The starting design is a 94-residue minibinder that sits against a PAS domain-containing protein from Neorickettsia, mainly through its fourth helix.

Target sequence: MEQNFVERRIMGQLCEYWKGIQGENRVPRKTDIDVDEIAHIMPYCVIVDANQDGGRIKYTLSYVGSKVKQFEESGIFHETFIQFVSSNTDTFQEYIDEVFQTKEPLTDSGEVVNGNQEEVKFRQCVLPLSKDGNEVSSVICAINCKIY

Starting design: MILTITYKGHEDLAVATLKALAKLFGVKVEVTLDNADEAEKKLAEEIKSNPEAQKKAKKLFPNKTPEQVIEKFLQLAALGAPDGGTYKVEIKEQ

On that helix, Leu74, Gln75, Leu76, Ala78 and Leu79 cover a largely nonpolar target patch around Val35, Met42, Ile47 and Tyr63, with polar contacts at its edges. The binder's second helix adds salt bridges, including Asp37 and Glu40 to target Lys69. The structures and binding effects described here may be plausible, but all are computed and none is measured. Each design is compared with the baseline, the best design up to that point, and replacements are always in the binder.

## Design 1: position 78

Ala78 rests against target Tyr63, and its backbone hydrogen-bonds to target Lys30. What happens with aspartate in its place?

Result: Predicted binding is much weaker, and no reliable placement emerges. A larger, charged side chain probably fits poorly against the aromatic ring.

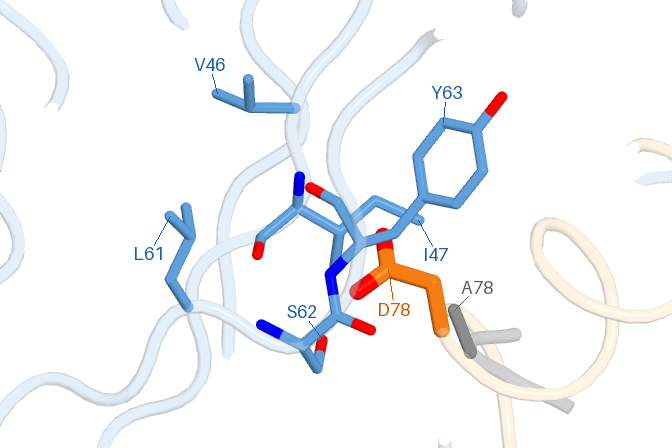
Aspartate in place of Ala78 near target Ile47, Ser62 and Tyr63, with the old side chain gray, the new one orange and the target's residues blue. Only one of the repeated predictions is pictured each time, with dashes for its possible hydrogen bonds; a bond that most other predictions lack is treated as absent in the text.

## Design 2: positions 71, 72 and 79

Glu71 hydrogen-bonds to target Tyr63 and Ser66, Lys72 pairs with target Asp36, and Leu79 touches target Lys30, Ile33, Val35 and Ile47. How does the binder fare with aspartate in place of Glu71, glycine in place of Lys72 and arginine in place of Leu79?

Result: It scores far below the baseline, with its position uncertain. Shorter reach, a lost salt bridge and a charge in the nonpolar patch could each contribute.

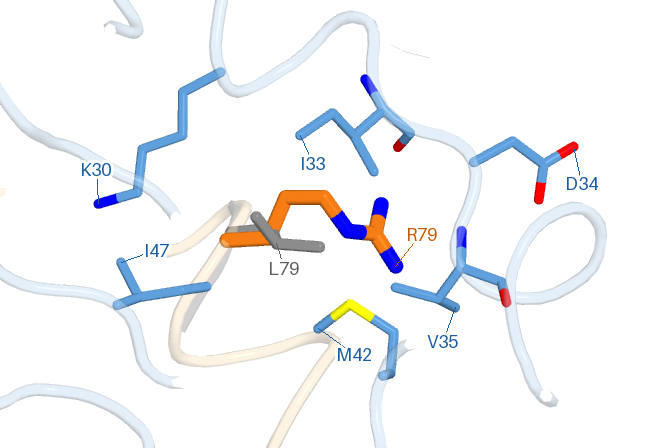
Arginine in place of Leu79, near target Lys30, Ile33, Val35 and Ile47.

## Design 3: positions 74 and 78

Leu74 and Ala78 both lie against target Tyr63. What comes of tyrosine in place of Leu74 and proline in place of Ala78?

Result: Predicted binding is far weaker, and the model settles on no arrangement. Proline may distort the helix, or tyrosine may crowd the site.

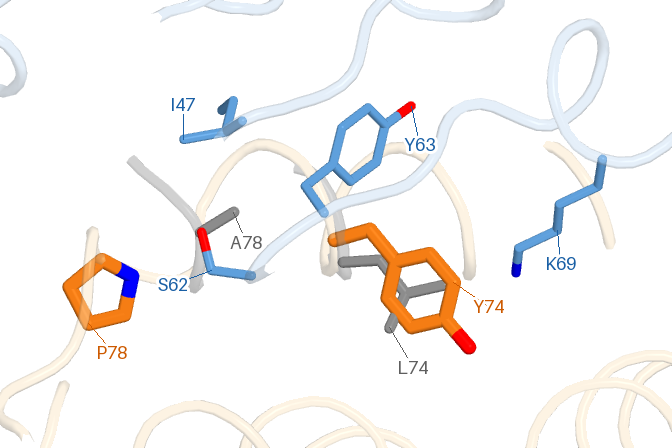
Tyrosine in place of Leu74 and proline in place of Ala78, near target Ser62 and Tyr63.

## Design 4: position 71

What does leucine in place of Glu71, the hydrogen-bond partner of target Tyr63 and Ser66, do?

Result: The design scores far below the baseline and cannot be placed reliably. Leucine's side chain cannot hydrogen-bond, which suggests that those bonds help hold this pose.

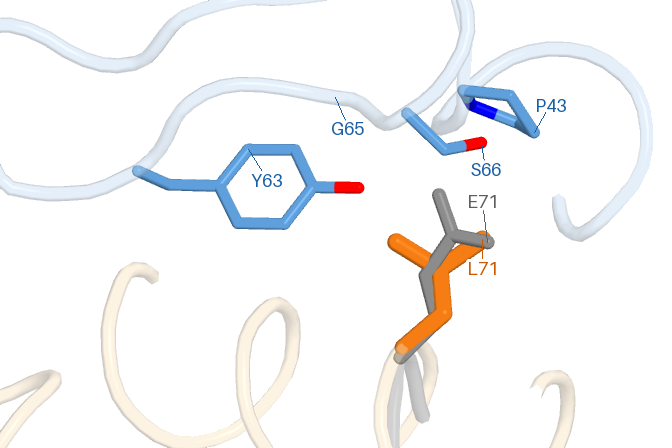
Leucine in place of Glu71, near target Tyr63 and Ser66.

## Design 5: position 10

His10, on the first helix, touches and hydrogen-bonds to target Asp49. What is the effect of tyrosine in its place?

Result: Predicted binding is stronger, and this becomes the baseline. Tyr10 lies against target Asp49 and Thr60. Its larger ring may cover enough surface to outweigh losing both the hydrogen bond and binder Asp83's salt bridge to target Lys131.

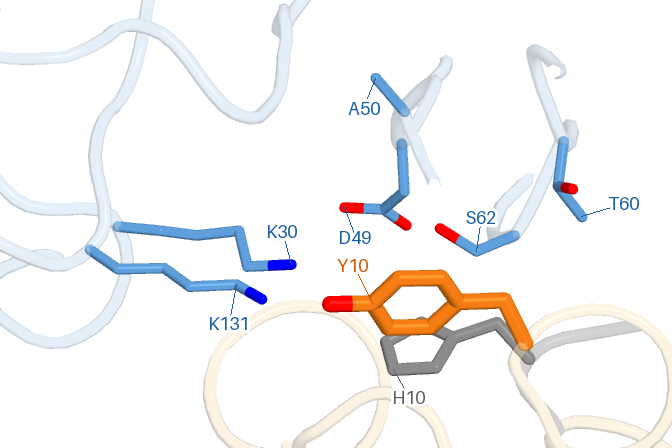
Tyrosine in place of His10, near target Asp49 and Thr60.

## Design 6: positions 11 and 72

Glu11 forms a salt bridge with target Lys58, while Lys72 forms one with target Asp36 and touches target Val35. What follows from phenylalanine in place of Glu11 and leucine in place of Lys72?

Result: This design scores far below the baseline, without a dependable pose. The nonpolar side chains probably cannot make up for the lost charge pairing.

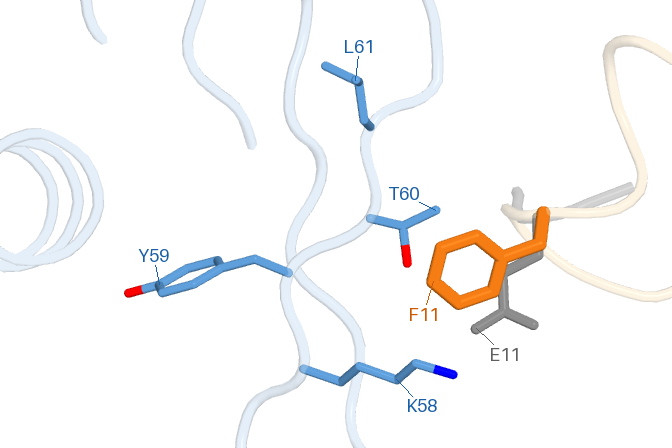
Phenylalanine in place of Glu11, near target Lys58 and Thr60.

## Design 7: positions 2 and 32

Neither Ile2 nor Thr32, both in loops, touches the target consistently. What about threonine in place of Ile2 and serine in place of Thr32?

Result: Predicted binding is essentially unchanged, and the baseline stays. Both remain off the interface, which probably explains it. Elsewhere, Tyr10 gains contact with target Asn51, and Glu71 loses its bond to the backbone of target Ser66.

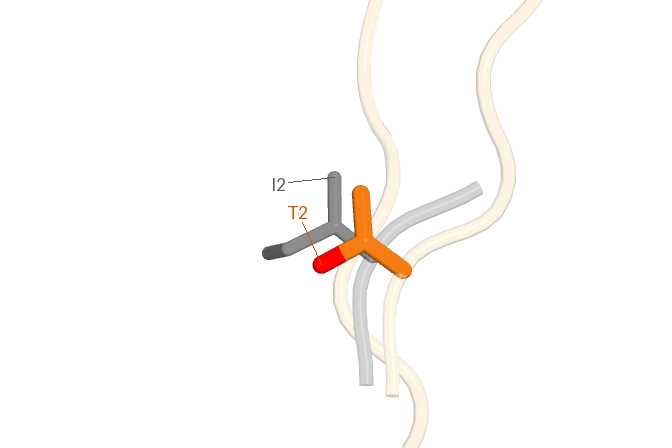
Threonine in place of Ile2, with no target residue close enough to draw.

## Design 8: positions 1, 2 and 24

Met1, Ile2 and the first helix's Leu24 have no lasting target partners. What happens with glycine in place of Met1, threonine in place of Ile2 and lysine in place of Leu24?

Result: Predicted binding is much weaker, and the pose is unresolved. The contacts do not explain this, though lysine might disturb the binder's own fold.

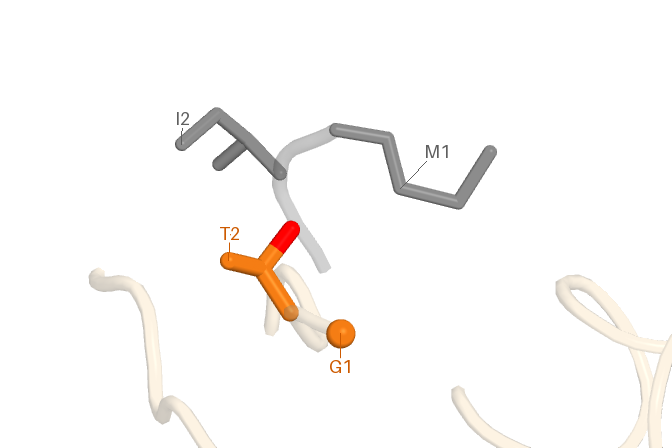
Glycine in place of Met1 and threonine in place of Ile2, with no target residue nearby.

## Design 9: positions 10 and 78

Tyr10 touches target Asp49 and Thr60, and Ala78 meets target Lys30 and Tyr63. How do arginine in place of Tyr10 and isoleucine in place of Ala78 fare?

Result: The pair scores far below the baseline, with no trustworthy placement. Either could be responsible, but the outcome fits a need for a small residue at 78.

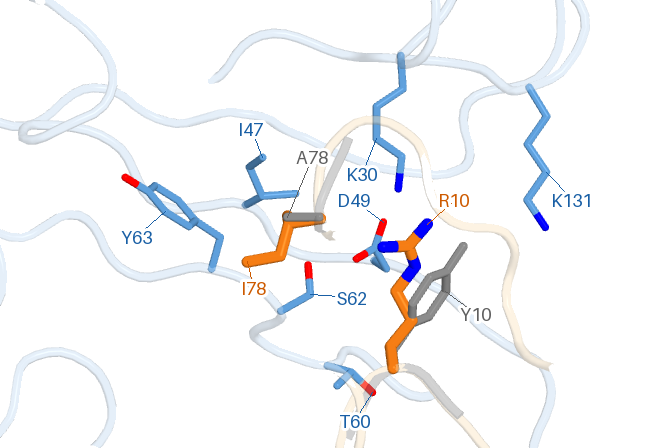
Arginine in place of Tyr10 and isoleucine in place of Ala78, near target Asp49, Thr60 and Tyr63.

## Design 10: positions 11 and 83

Glu11 pairs with target Lys58, and Asp83, in a loop, hydrogen-bonds to target Asn51. What do aspartate in place of Glu11 and glutamine in place of Asp83 do?

Result: Predicted binding is far weaker, leaving the binder's position unclear. Both stay polar, so altered reach or the charge lost at 83 may matter.

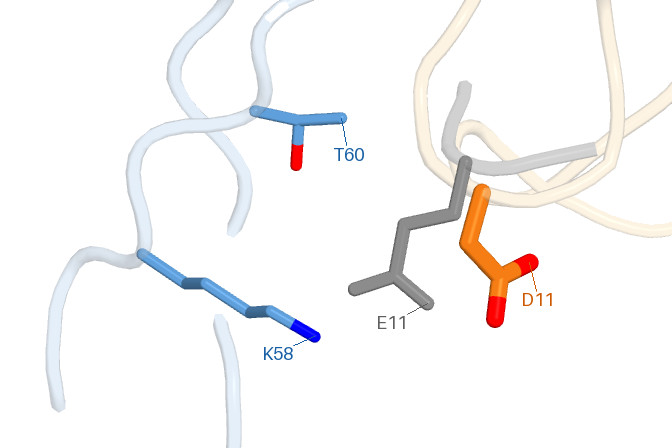
Aspartate in place of Glu11, near target Lys58 and Thr60.

## Design 11: positions 1, 5 and 76

Met1 and Ile5 make no regular target contact, and Leu76 touches target Val35. What comes of glycine in place of Met1, glycine in place of Ile5 and glutamine in place of Leu76?

Result: The design scores far above the baseline and replaces it. The pose shifts, and the binder's N-terminus joins the interface. Gly1's backbone hydrogen-bonds to target Tyr59, Gln93 and Asp97, Ile2 pairs backbone to backbone with target Ile57 and Tyr59, and Leu3 rests on target Tyr59. Gly5 only grazes target Ile82 and Ser86, while Gln76 still meets target Val35. Tyr10 leaves target Asp49 and Thr60, and Leu79 leaves target Val35.

The glycines may free the terminus to run along the target's strand. No single replacement can take the credit, and Gly1 was also part of design 8.

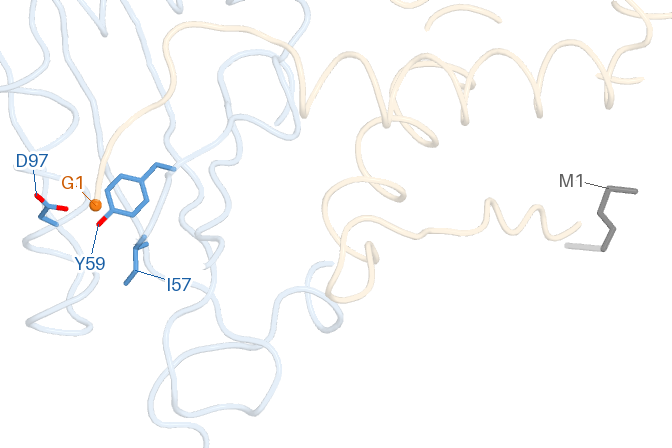
Glycine in place of Met1, near target Ile57, Tyr59 and Asp97.

## Design 12: position 24

Leu24 has no regular partner on the target. What does lysine in its place do alone?

Result: Predicted binding is weaker, so leucine stays. Lys24 is also off the interface, yet Gly1 loses its bonds to target Gln93 and Asp97, and Ile2 its pairing with target Ile57. Binder Thr6 gains contacts with target Tyr59, Thr60 and Leu61. The effect is presumably indirect, perhaps through the binder's fold.

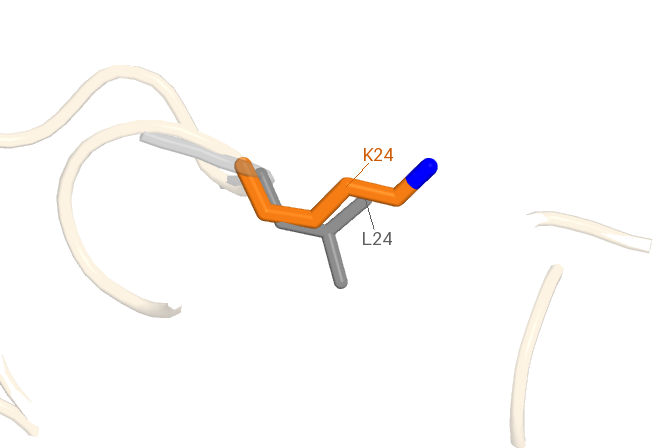
Lysine in place of Leu24, with no target residue within drawing range.

## Design 13: positions 2 and 36

Ile2 now pairs through its backbone with target Ile57 and Tyr59, while Ala36, on the second helix, makes no consistent contact. What happens with threonine in place of Ile2 and valine in place of Ala36?

Result: This scores above the baseline, and both replacements are carried forward. Thr2 keeps the pairing, and Val36 stays off the interface. Gly1 loses its bond to target Gln93, and binder Thr4 loses one to target Tyr59. Threonine suits strands, but the contacts do not explain the gain.

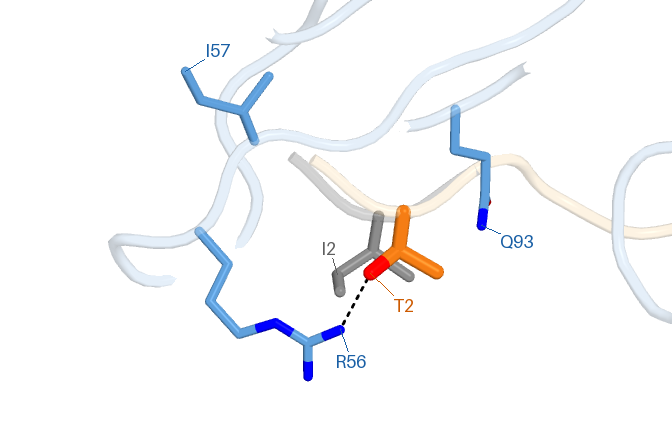
Threonine in place of Ile2, near target Arg56, Ile57 and Gln93.

## Design 14: position 1

Gly1's backbone hydrogen-bonds to target Tyr59 and Asp97. What is the effect of phenylalanine in its place?

Result: Predicted binding is much weaker. The pose shifts, Phe1 finds no stable partner, Thr2 loses its strand pairing and Leu3 leaves target Tyr59. Binder Tyr7 gains contacts with target Asp49 and Ser62. The docked terminus probably lacks room for the ring.

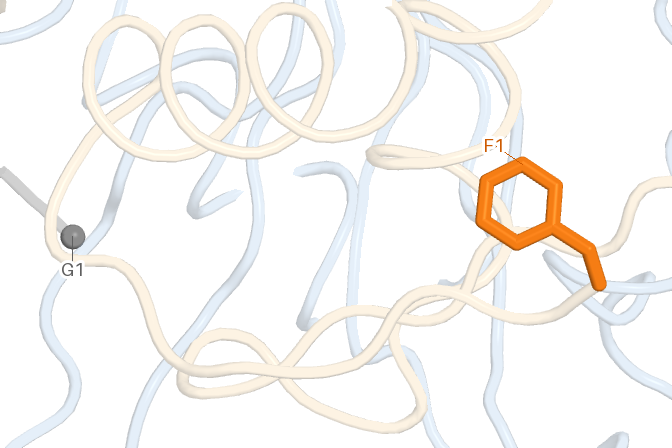
Phenylalanine in place of Gly1, with no target residue close by.

## Design 15: position 79

Leu79 sits against target Ile33 and Ile47. How does glutamate in its place fare?

Result: It scores far below the baseline, and no clear pose forms. Burying a charge among nonpolar side chains is probably costly, as it may have been for arginine in design 2.

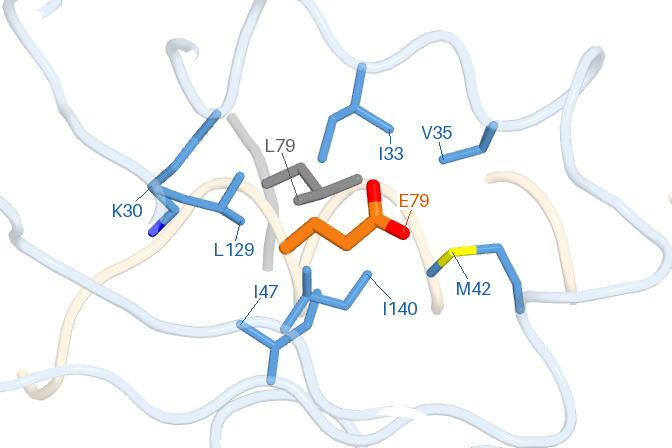
Glutamate in place of Leu79, near target Ile33, Val35 and Ile47.

## Design 16: position 3

Leu3 nestles among target Tyr59, Ile82, Val85, Phe92 and Gln93, with a backbone hydrogen bond to the last. What about isoleucine in its place?

Result: Predicted binding is far weaker. Ile3 does not hold these contacts, Gly1 loses target Asp97 and Thr2's pairing disappears. Isoleucine is as large as leucine but branches nearer the backbone, so the pocket appears to select for shape.

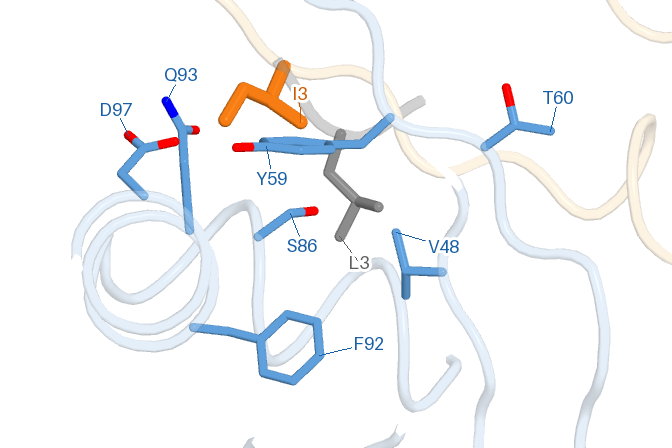
Isoleucine in place of Leu3, near target Tyr59, Phe92 and Gln93.

## Design 17: positions 1 and 40

Gly1 bonds to target Tyr59 and Asp97, and Glu40 forms a salt bridge with target Lys69. What follows from asparagine in place of Gly1 and aspartate in place of Glu40?

Result: The design scores far below the baseline. The pose shifts, Asn1 comes away, Asp40 only brushes target Lys69, and Thr2 and Leu3 lose their hold on the target's strand. Binder Tyr7, Tyr10 and Leu79 gain contacts elsewhere. The resemblance to design 14 points to position 1, though the shorter acid may contribute.

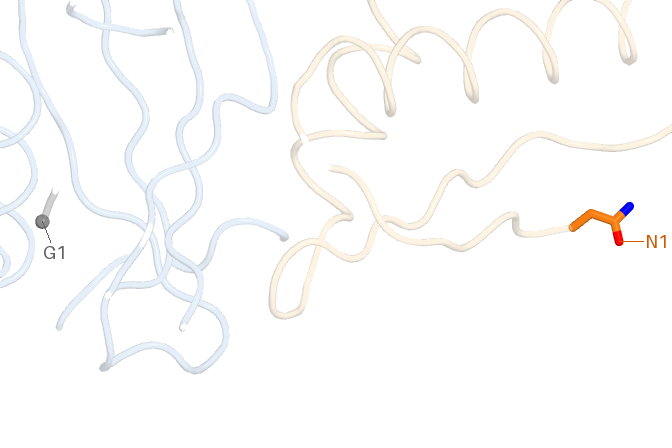
Asparagine in place of Gly1, with no target residue near enough to show.

## The final design

Design 13 is the best overall, with a confidently modelled interface and far stronger predicted binding than the start. It carries Gly1, Thr2, Gly5, Tyr10, Val36 and Gln76.

Final sequence: GTLTGTYKGYEDLAVATLKALAKLFGVKVEVTLDNVDEAEKKLAEEIKSNPEAQKKAKKLFPNKTPEQVIEKFLQQAALGAPDGGTYKVEIKEQ

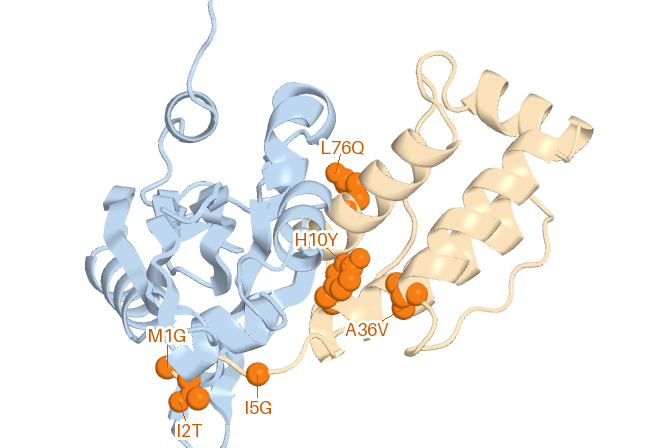
The final complex, with the target pale blue, the binder pale orange and the side chains that differ from the start as orange spheres.

## What this target wants

The predictions favor an N-terminus that pairs backbone to backbone with target Ile57 and Tyr59, with glycine at binder position 1 and leucine at 3 filling the pocket by target Phe92. Aromatic residues extend this surface in the final model: Tyr7 meets target Leu61, Val64, Glu72 and Ile82, and Tyr10 lies over target Ser62, Tyr63 and Val64.

On the fourth helix, they favor a small residue at 78 against target Tyr63 and a nonpolar one at 79 against target Ile33 and Ile47, with Gln75 hydrogen-bonding to target Tyr63. At the rim, the final model pairs binder Asp37 and Glu40 with target Lys69, and binder Lys64 and Lys72 with target Asp36. Glu71 matters in the starting pose and is retained, although it is not among the final contacts.

The predictions argue against bulk at position 1, isoleucine at 3, charge at 78 or 79, and lysine at 24, even though that position lies off the interface.